Substitutions in a minibinder against a Dabb family protein

The surface this binder covers is a largely helical patch, edged by loops, on a Dabb family protein from Microbacteriaceae. The target sequence may represent just one domain of that protein, and the binder is 70 residues long.

Target sequence: MIRHVVMFKFADTFTAPLQQQWLAGLDTLVGQVPGLRSLSVGRDVLGSERSWNVALVAEFDTLAQVAGYATHPLHLPLIALSGPNCDDIVSVDYEWPDHTEMETKR

Starting binder: SEEARRMRERITVWAHRSLRKQARHRARVRQMLADGEITPREFEERMTNSGAFVLRLRLILAQTAREARQ

Computed backbone of the complex, before any changes:
Amino acid sequence: MIRHVVMFKFADTFTAPLQQQWLAGLDTLVGQVPGLRSLSVGRDVLGSERSWNVALVAEFDTLAQVAGYATHPLHLPLIALSGPNCDDIVSVDYEWPDHTEMETKR
Amino acid sequence: SEEARRMRERITVWAHRSLRKQARHRARVRQMLADGEITPREFEERMTNSGAFVLRLRLILAQTAREARQ
Repeated sequence: MIRHVVMFKFADTFTAPLQQQWLAGLDTLVGQVPGLRSLSVGRDVLGSERSWNVALVAEFDTLAQVAGYATHPLHLPLIALSGPNCDDIVSVDYEWPDHTEMETKR
Repeated sequence: SEEARRMRERITVWAHRSLRKQARHRARVRQMLADGEITPREFEERMTNSGAFVLRLRLILAQTAREARQ
């Protein structure tokens, strides 16, 4: 399983109405994107000097399905909202959980 | 509307900048293969991921251009 983690630093042009549109669109993706098992989007609540604005955590069955998500028609309009209106976006894709041992140790 | 036009302009600038970033990234990945830093399988995976993003950027530009004609 792949965990896809993205953090967003908003620019001033990412106004509250655009943010709401973007977040609402992200909420619709689960159940519609092949291999997307879960998606969690949340606003930062700490507000520290080095805090960014939003984190997204998604779980996919395979890395190939992360690539399919990148080109999915439902994802395209959301990238057009976040890409031009963020100062920075960073991501990490890592394998989790360890399938055999982690499942037995809840 | 003027706000919609400004938004389309920001999207266009960002998309073209992002395409240039992808071109530089693909050049770096090709060099890594030539230098033996990645396997041919890793090369194919990275080029496929870049190609998917490039396609996405081009679709965004096409949609933005259609909206400007409206």

Every structure and outcome here is a computed estimate, presumably reasonable but never measured. Each variant makes one substitution in the running best and is compared with it. At first the running best is the starting binder, which cannot be placed on the target with confidence.

1. Would you expect Trp14Thr to help this binder engage the target? Prediction: no, it should hinder engagement. Position 14, in the binder's first helix, trades a broad aromatic ring for a small polar side chain. Neither design has a reliable placement, so contacts cannot explain the result, though the loss of hydrophobic surface is a plausible cause. Trp14 stays.

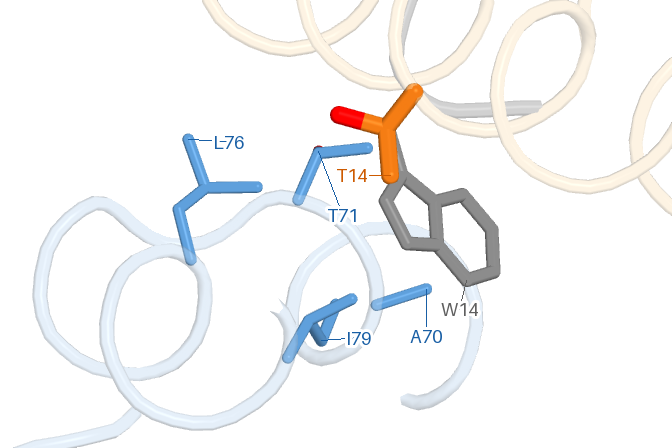
Trp14Thr near target Ala70, Thr71, Leu76 and Ile79, with the old binder laid onto the new pose, the old side chain gray, the new one orange and target residues blue. Dashes in these pictures mark polar contacts in a single prediction; only those that persist from model to model count as bonds in the text.

2. What does Asn49Met do to affinity for the target? Prediction: it raises it. The binder now takes up a well-defined position, with Met49, in its second helix, resting against target Ala67. A flexible, nonpolar side chain probably suits the alanine's methyl group better than the polar amide of asparagine does. This variant becomes the running best.

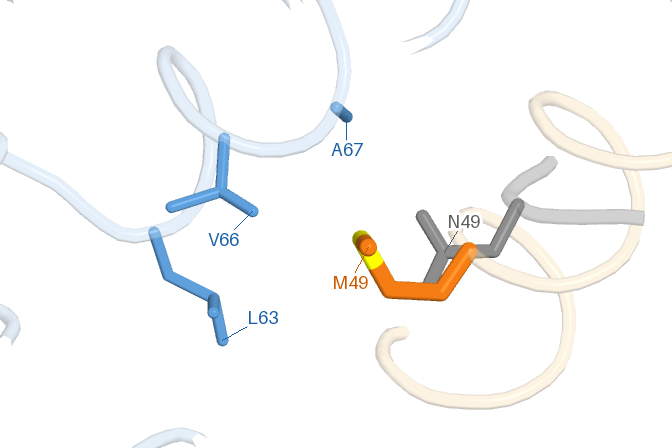
Asn49Met with target Leu63, Val66 and Ala67.

3. Does Phe53Arg make this binder stickier to the target? Prediction: yes, stickier. Neither side chain at this second-helix position holds a consistent contact with the target. Elsewhere, binder Arg56 comes against target Thr71 and loses its hydrogen bond to the backbone of target Ala70, while binder Ile11 eases away from target Pro84. These shifts offer no clear explanation for the gain. Arg53 is carried forward with Met49.

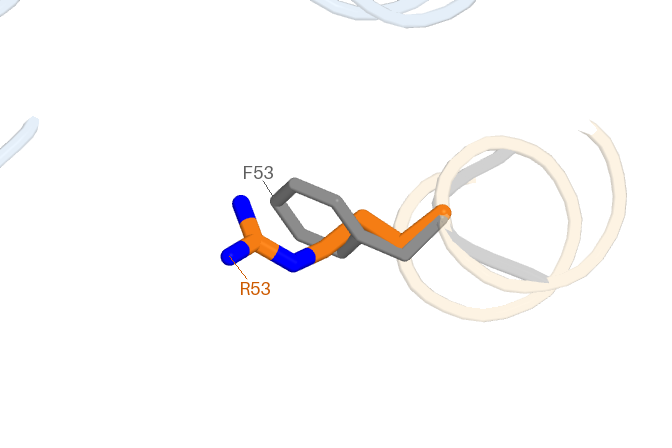
Phe53Arg, with no target residue near enough to draw.

4. Does Ile11Phe give the target a stronger partner than the running best? Prediction: no, a weaker one. Ile11, in the binder's first helix, only grazes target Ala80 and Pro84, whereas phenylalanine presses against both. Fuller contact need not mean a better fit, and the ring may be too bulky for the helix to sit comfortably. Ile11 stays.

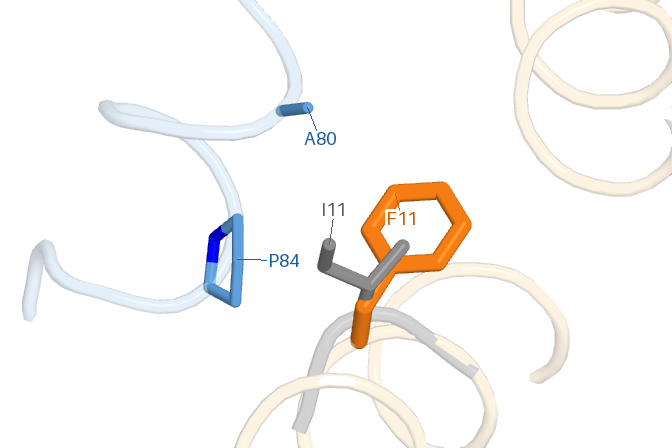
Ile11Phe beside target Ala80 and Pro84.

5. Does the Arg56Gln variant lose or gain affinity relative to the running best? Prediction: it gains a great deal. Arg56, in the binder's second helix, lies against target Ala70, Thr71 and Ile79. Glutamine nestles against Ala70, Leu76 and Ile79 and forms a hydrogen bond to the Ala70 backbone, while binder Met49 now reaches target Leu63. The shorter, neutral side chain probably satisfies the backbone without bringing a charge among nonpolar neighbors. Gln56 joins the running best.

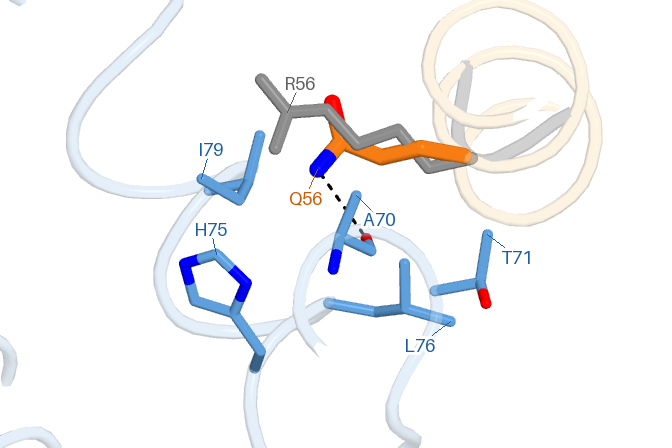
Arg56Gln among target Ala70, Thr71, His75, Leu76 and Ile79.

6. Is Ile60Arg likely to hurt the interaction with the target? Prediction: yes, severely. Ile60, in the binder's second helix, sits against target Leu76 and Ile79, and with arginine there the binder no longer has a dependable placement. A long, charged side chain seems a poor replacement for a compact hydrocarbon on this greasy patch. Ile60 stays.

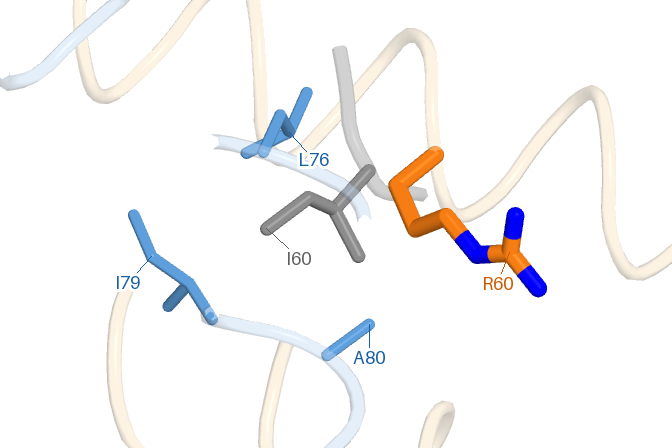
Ile60Arg with target Leu76, Ile79 and Ala80.

7. Would you expect Gln56Leu to help the binder engage the target? Prediction: no, it should greatly hinder engagement. Leucine still meets target Leu76 and Ile79, but it exchanges Ala70 for Thr71, and its side chain cannot form the backbone hydrogen bond. Binder Met49 also loses target Leu63. Since both arginine and leucine fare worse, this site appears to favor a side chain that is neutral yet able to donate a hydrogen bond. Gln56 is kept.

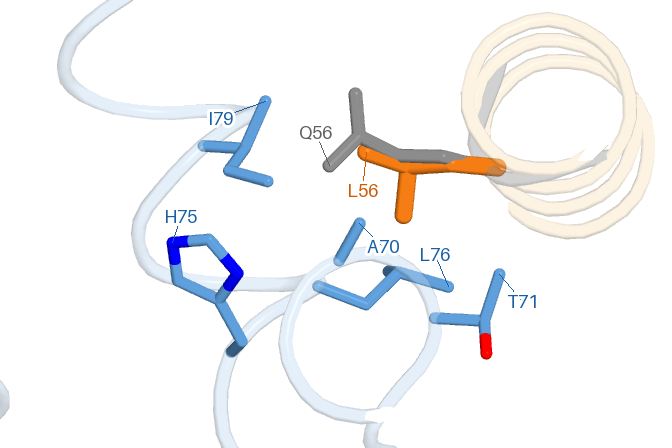
Gln56Leu among target Ala70, Thr71, His75, Leu76 and Ile79.

8. What does Gly51Ala do to affinity? Prediction: it leaves it about the same. Neither residue at this second-helix position makes lasting contact with the target. Alanine generally stabilizes a helix better than glycine, but no clear benefit shows here. The running best keeps Gly51.

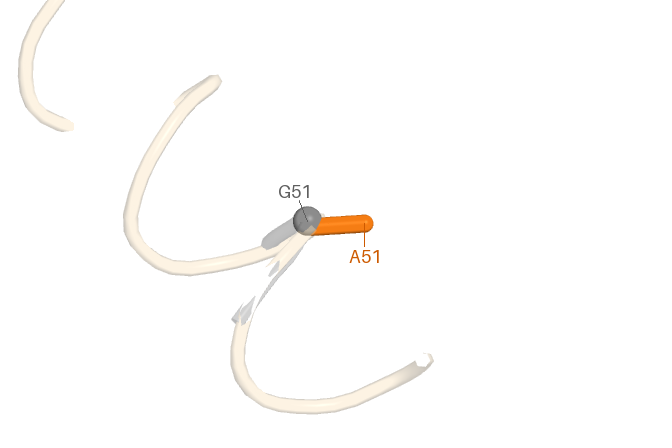
Gly51Ala, with no target residue close enough to show.

9. Does Ala52Gly make the binder stickier? Prediction: no, less sticky. Ala52, in the binder's second helix, rests on target Ala67, whereas glycine only brushes target Thr71. Binder Met49 loses target Val66, although binder Leu59 picks up Thr71. Removing the methyl group probably costs a snug contact and may loosen the helix. Ala52 stays.

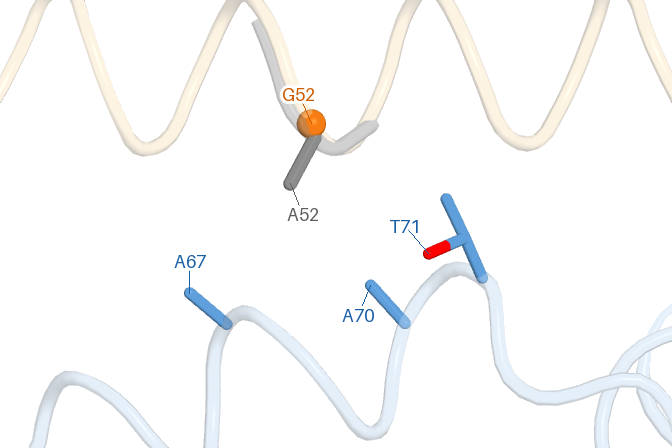
Ala52Gly near target Ala67, Ala70 and Thr71.

10. Does Leu55His give the target a stronger partner than the running best? Prediction: no, a weaker one. Both side chains reach from the binder's second helix to target Thr71, and binder Leu59 gains a contact with that threonine too. The contacts leave the loss unexplained, though the rigid ring may fit less comfortably. Leu55 stays.

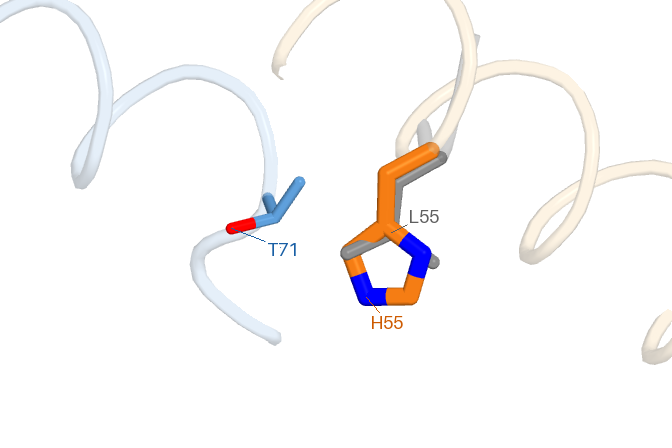
Leu55His beside target Thr71.

11. Does the Leu55Asp variant lose or gain affinity? Prediction: neither, to any clear degree. Aspartate makes only glancing contact with target Thr71, where leucine sits firmly, and binder Leu59 again meets that threonine. Close hydrophobic contact from position 55 thus seems dispensable, and polarity alone is unlikely to explain the histidine result. The running best keeps Leu55.

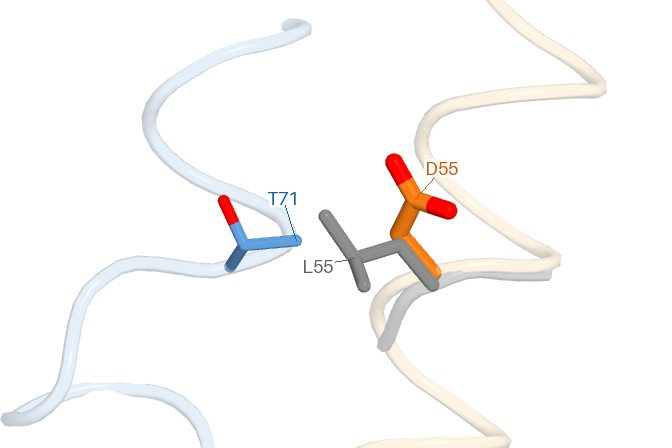
Leu55Asp beside target Thr71.

12. Is Arg53Glu likely to hurt the interaction? Prediction: no, it probably stays the same. In the running best, binder Arg53 just skims target Ile79. Glutamate has no persistent partner on the target, and binder Met49 loses target Leu63. Since reversing the charge matters so little, the earlier gain may come from replacing phenylalanine with a polar residue rather than from adding positive charge. Arg53 stays.

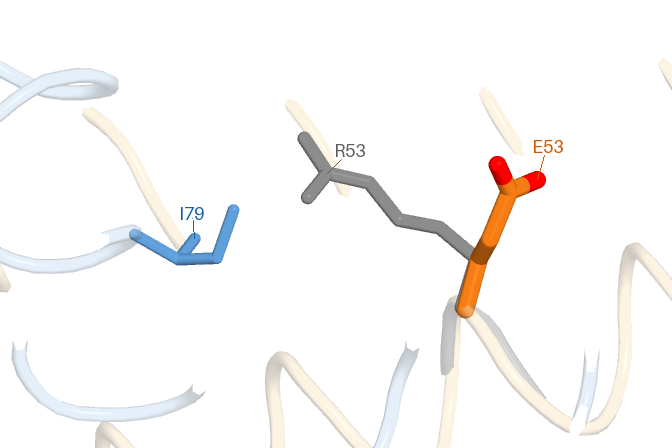
Arg53Glu near target Ile79.

13. Would you expect Trp14Leu to help the binder engage the target? Prediction: no, it should hinder engagement badly. In the running best, binder Trp14 spreads over target Ile79, Gly83 and Pro84 and forms a hydrogen bond to the Gly83 backbone. With leucine, the binder's placement becomes uncertain. Hydrophobicity alone seems insufficient, as leucine has neither the flat face nor the NH group of the indole ring. Trp14 is kept.

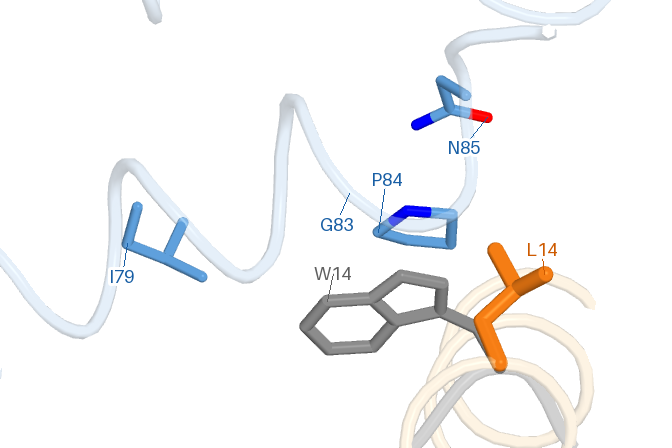
Trp14Leu, with the variant laid onto the earlier design's pose, near target Ile79, Gly83, Pro84 and Asn85.

14. What does Trp14Ile do to affinity? Prediction: it reduces it sharply. Without the ring that covers target Ile79, Gly83 and Pro84, the binder again cannot be positioned reliably. Glycine leaves the target's backbone exposed, which probably suits a broad ring that can also donate a hydrogen bond. Threonine, leucine and isoleucine all lack that combination, and Trp14 stays.

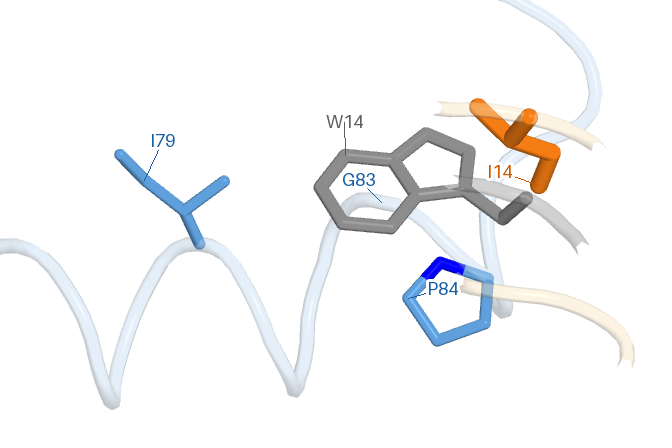
Trp14Ile with target Ile79, Gly83 and Pro84.

15. Does Ile11Trp make the binder stickier? Prediction: no, far less sticky. The light touch of binder Ile11 on target Ala80 and Pro84 gives way to a complex with no trustworthy arrangement. Tryptophan is larger than phenylalanine and brings a larger setback, which suggests that room here is limited. Ile11 is kept.

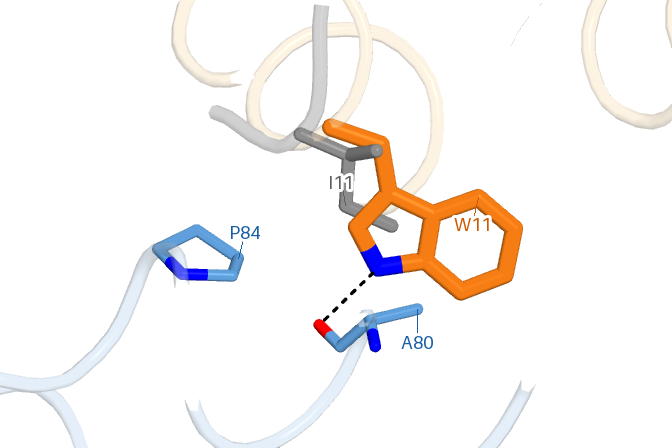
Ile11Trp beside target Ala80 and Pro84.

16. Does Met49Pro give the target a stronger partner than the running best? Prediction: no, a weaker one. Binder Met49 spans target Leu63, Val66 and Ala67, while proline keeps no regular contact, and binder Ala52 loses Ala67 as well. Binder Arg10 trades its hydrogen bond to target Asn85 for contact with Pro84, and binder Leu59 gains target Thr71. Proline probably leaves the nonpolar patch uncovered and may distort the helix. Met49 stays.

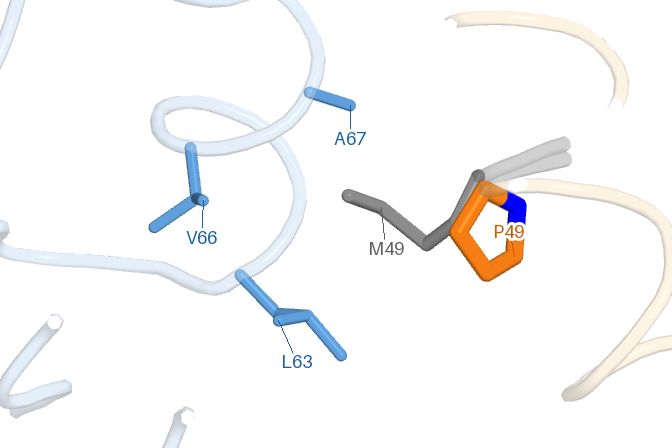
Met49Pro with target Leu63, Val66 and Ala67.

17. Does the Ile60Met variant lose or gain affinity? Prediction: it loses a great deal. Binder Ile60 meets target Leu76 and Ile79, whereas methionine shifts to Ile79 and Ala80. Both methionine and arginine are longer and more flexible than isoleucine, so its compact, branched fit against Leu76 may matter as well as its nonpolar character. Ile60 is kept.

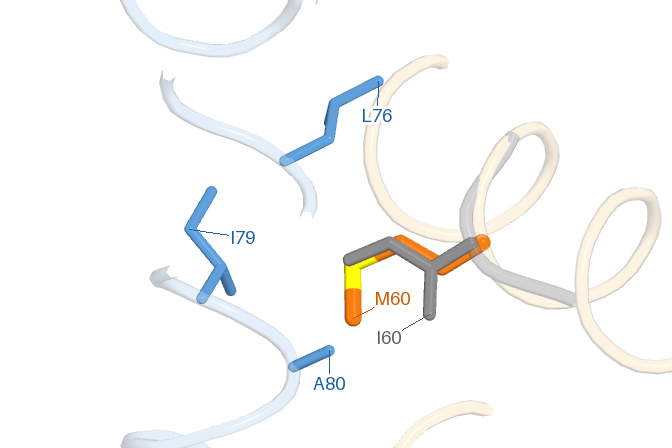
Ile60Met with target Leu76, Ile79 and Ala80.

18. Is Ile11Val likely to hurt the interaction? Prediction: no, it probably stays the same. Valine is one carbon smaller and grazes target Ala80 and Pro84 much as isoleucine does. This fits a position that tolerates trimming but has little space for an aromatic ring. The running best keeps Ile11.

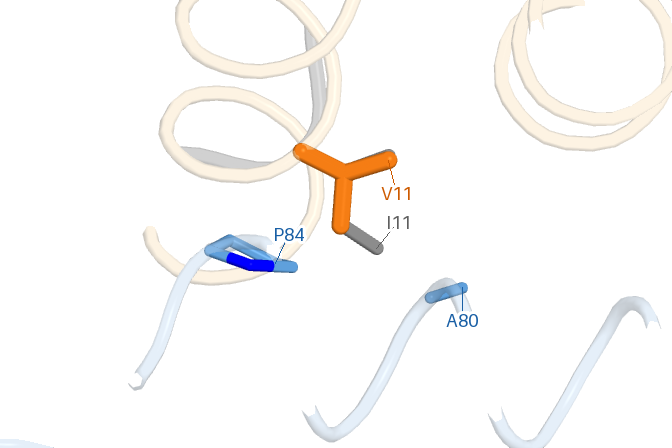
Ile11Val beside target Ala80 and Pro84.

The best design overall is variant 5, which carries Asn49Met, Phe53Arg and Arg56Gln. It is predicted to be a far better binder than the start, and its interface is modelled with confidence.

Final binder: SEEARRMRERITVWAHRSLRKQARHRARVRQMLADGEITPREFEERMTMSGARVLQLRLILAQTAREARQ

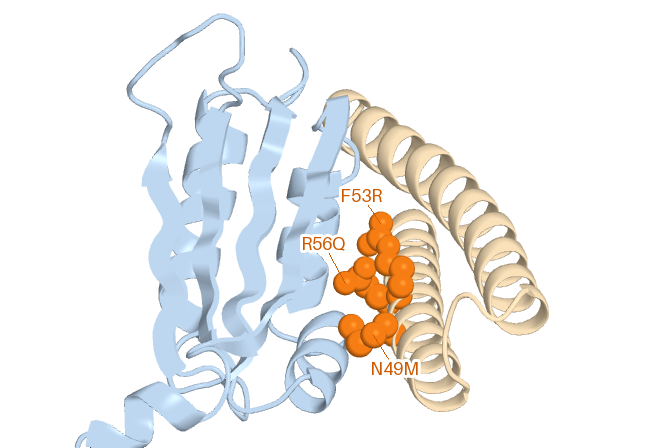
The whole final complex, with the target pale blue, the binder pale orange and the side chains that differ from the start as orange spheres.

For this target, the predictions favor close nonpolar packing combined with hydrogen bonds to exposed backbone. On the binder's first helix, that means tryptophan at 14, covering target Ile79, Gly83 and Pro84 and bonding to the Gly83 backbone, with a modest isoleucine or valine at 11. Binder Met7 on target Leu81 and binder Arg10 at target Thr13 and Asn85 extend the interface, though no variant tests them.

On the second helix, the predictions favor methionine at 49 across target Leu63, Val66 and Ala67, and alanine at 52 against Ala67. They also favor a neutral glutamine at 56, bonding to the backbone of target Ala70, and a branched isoleucine at 60 on target Leu76 and Ile79. Binder Leu59 meets Leu76 too, but is untested. There is more freedom at binder position 51, which takes glycine or alanine, at 53, which takes either charge, and at 55, which takes leucine or aspartate.

The predictions argue against aromatic rings at binder positions 11, 53 and 55, smaller side chains at 14, asparagine or proline at 49, glycine at 52, arginine or leucine at 56, and long, flexible side chains at 60.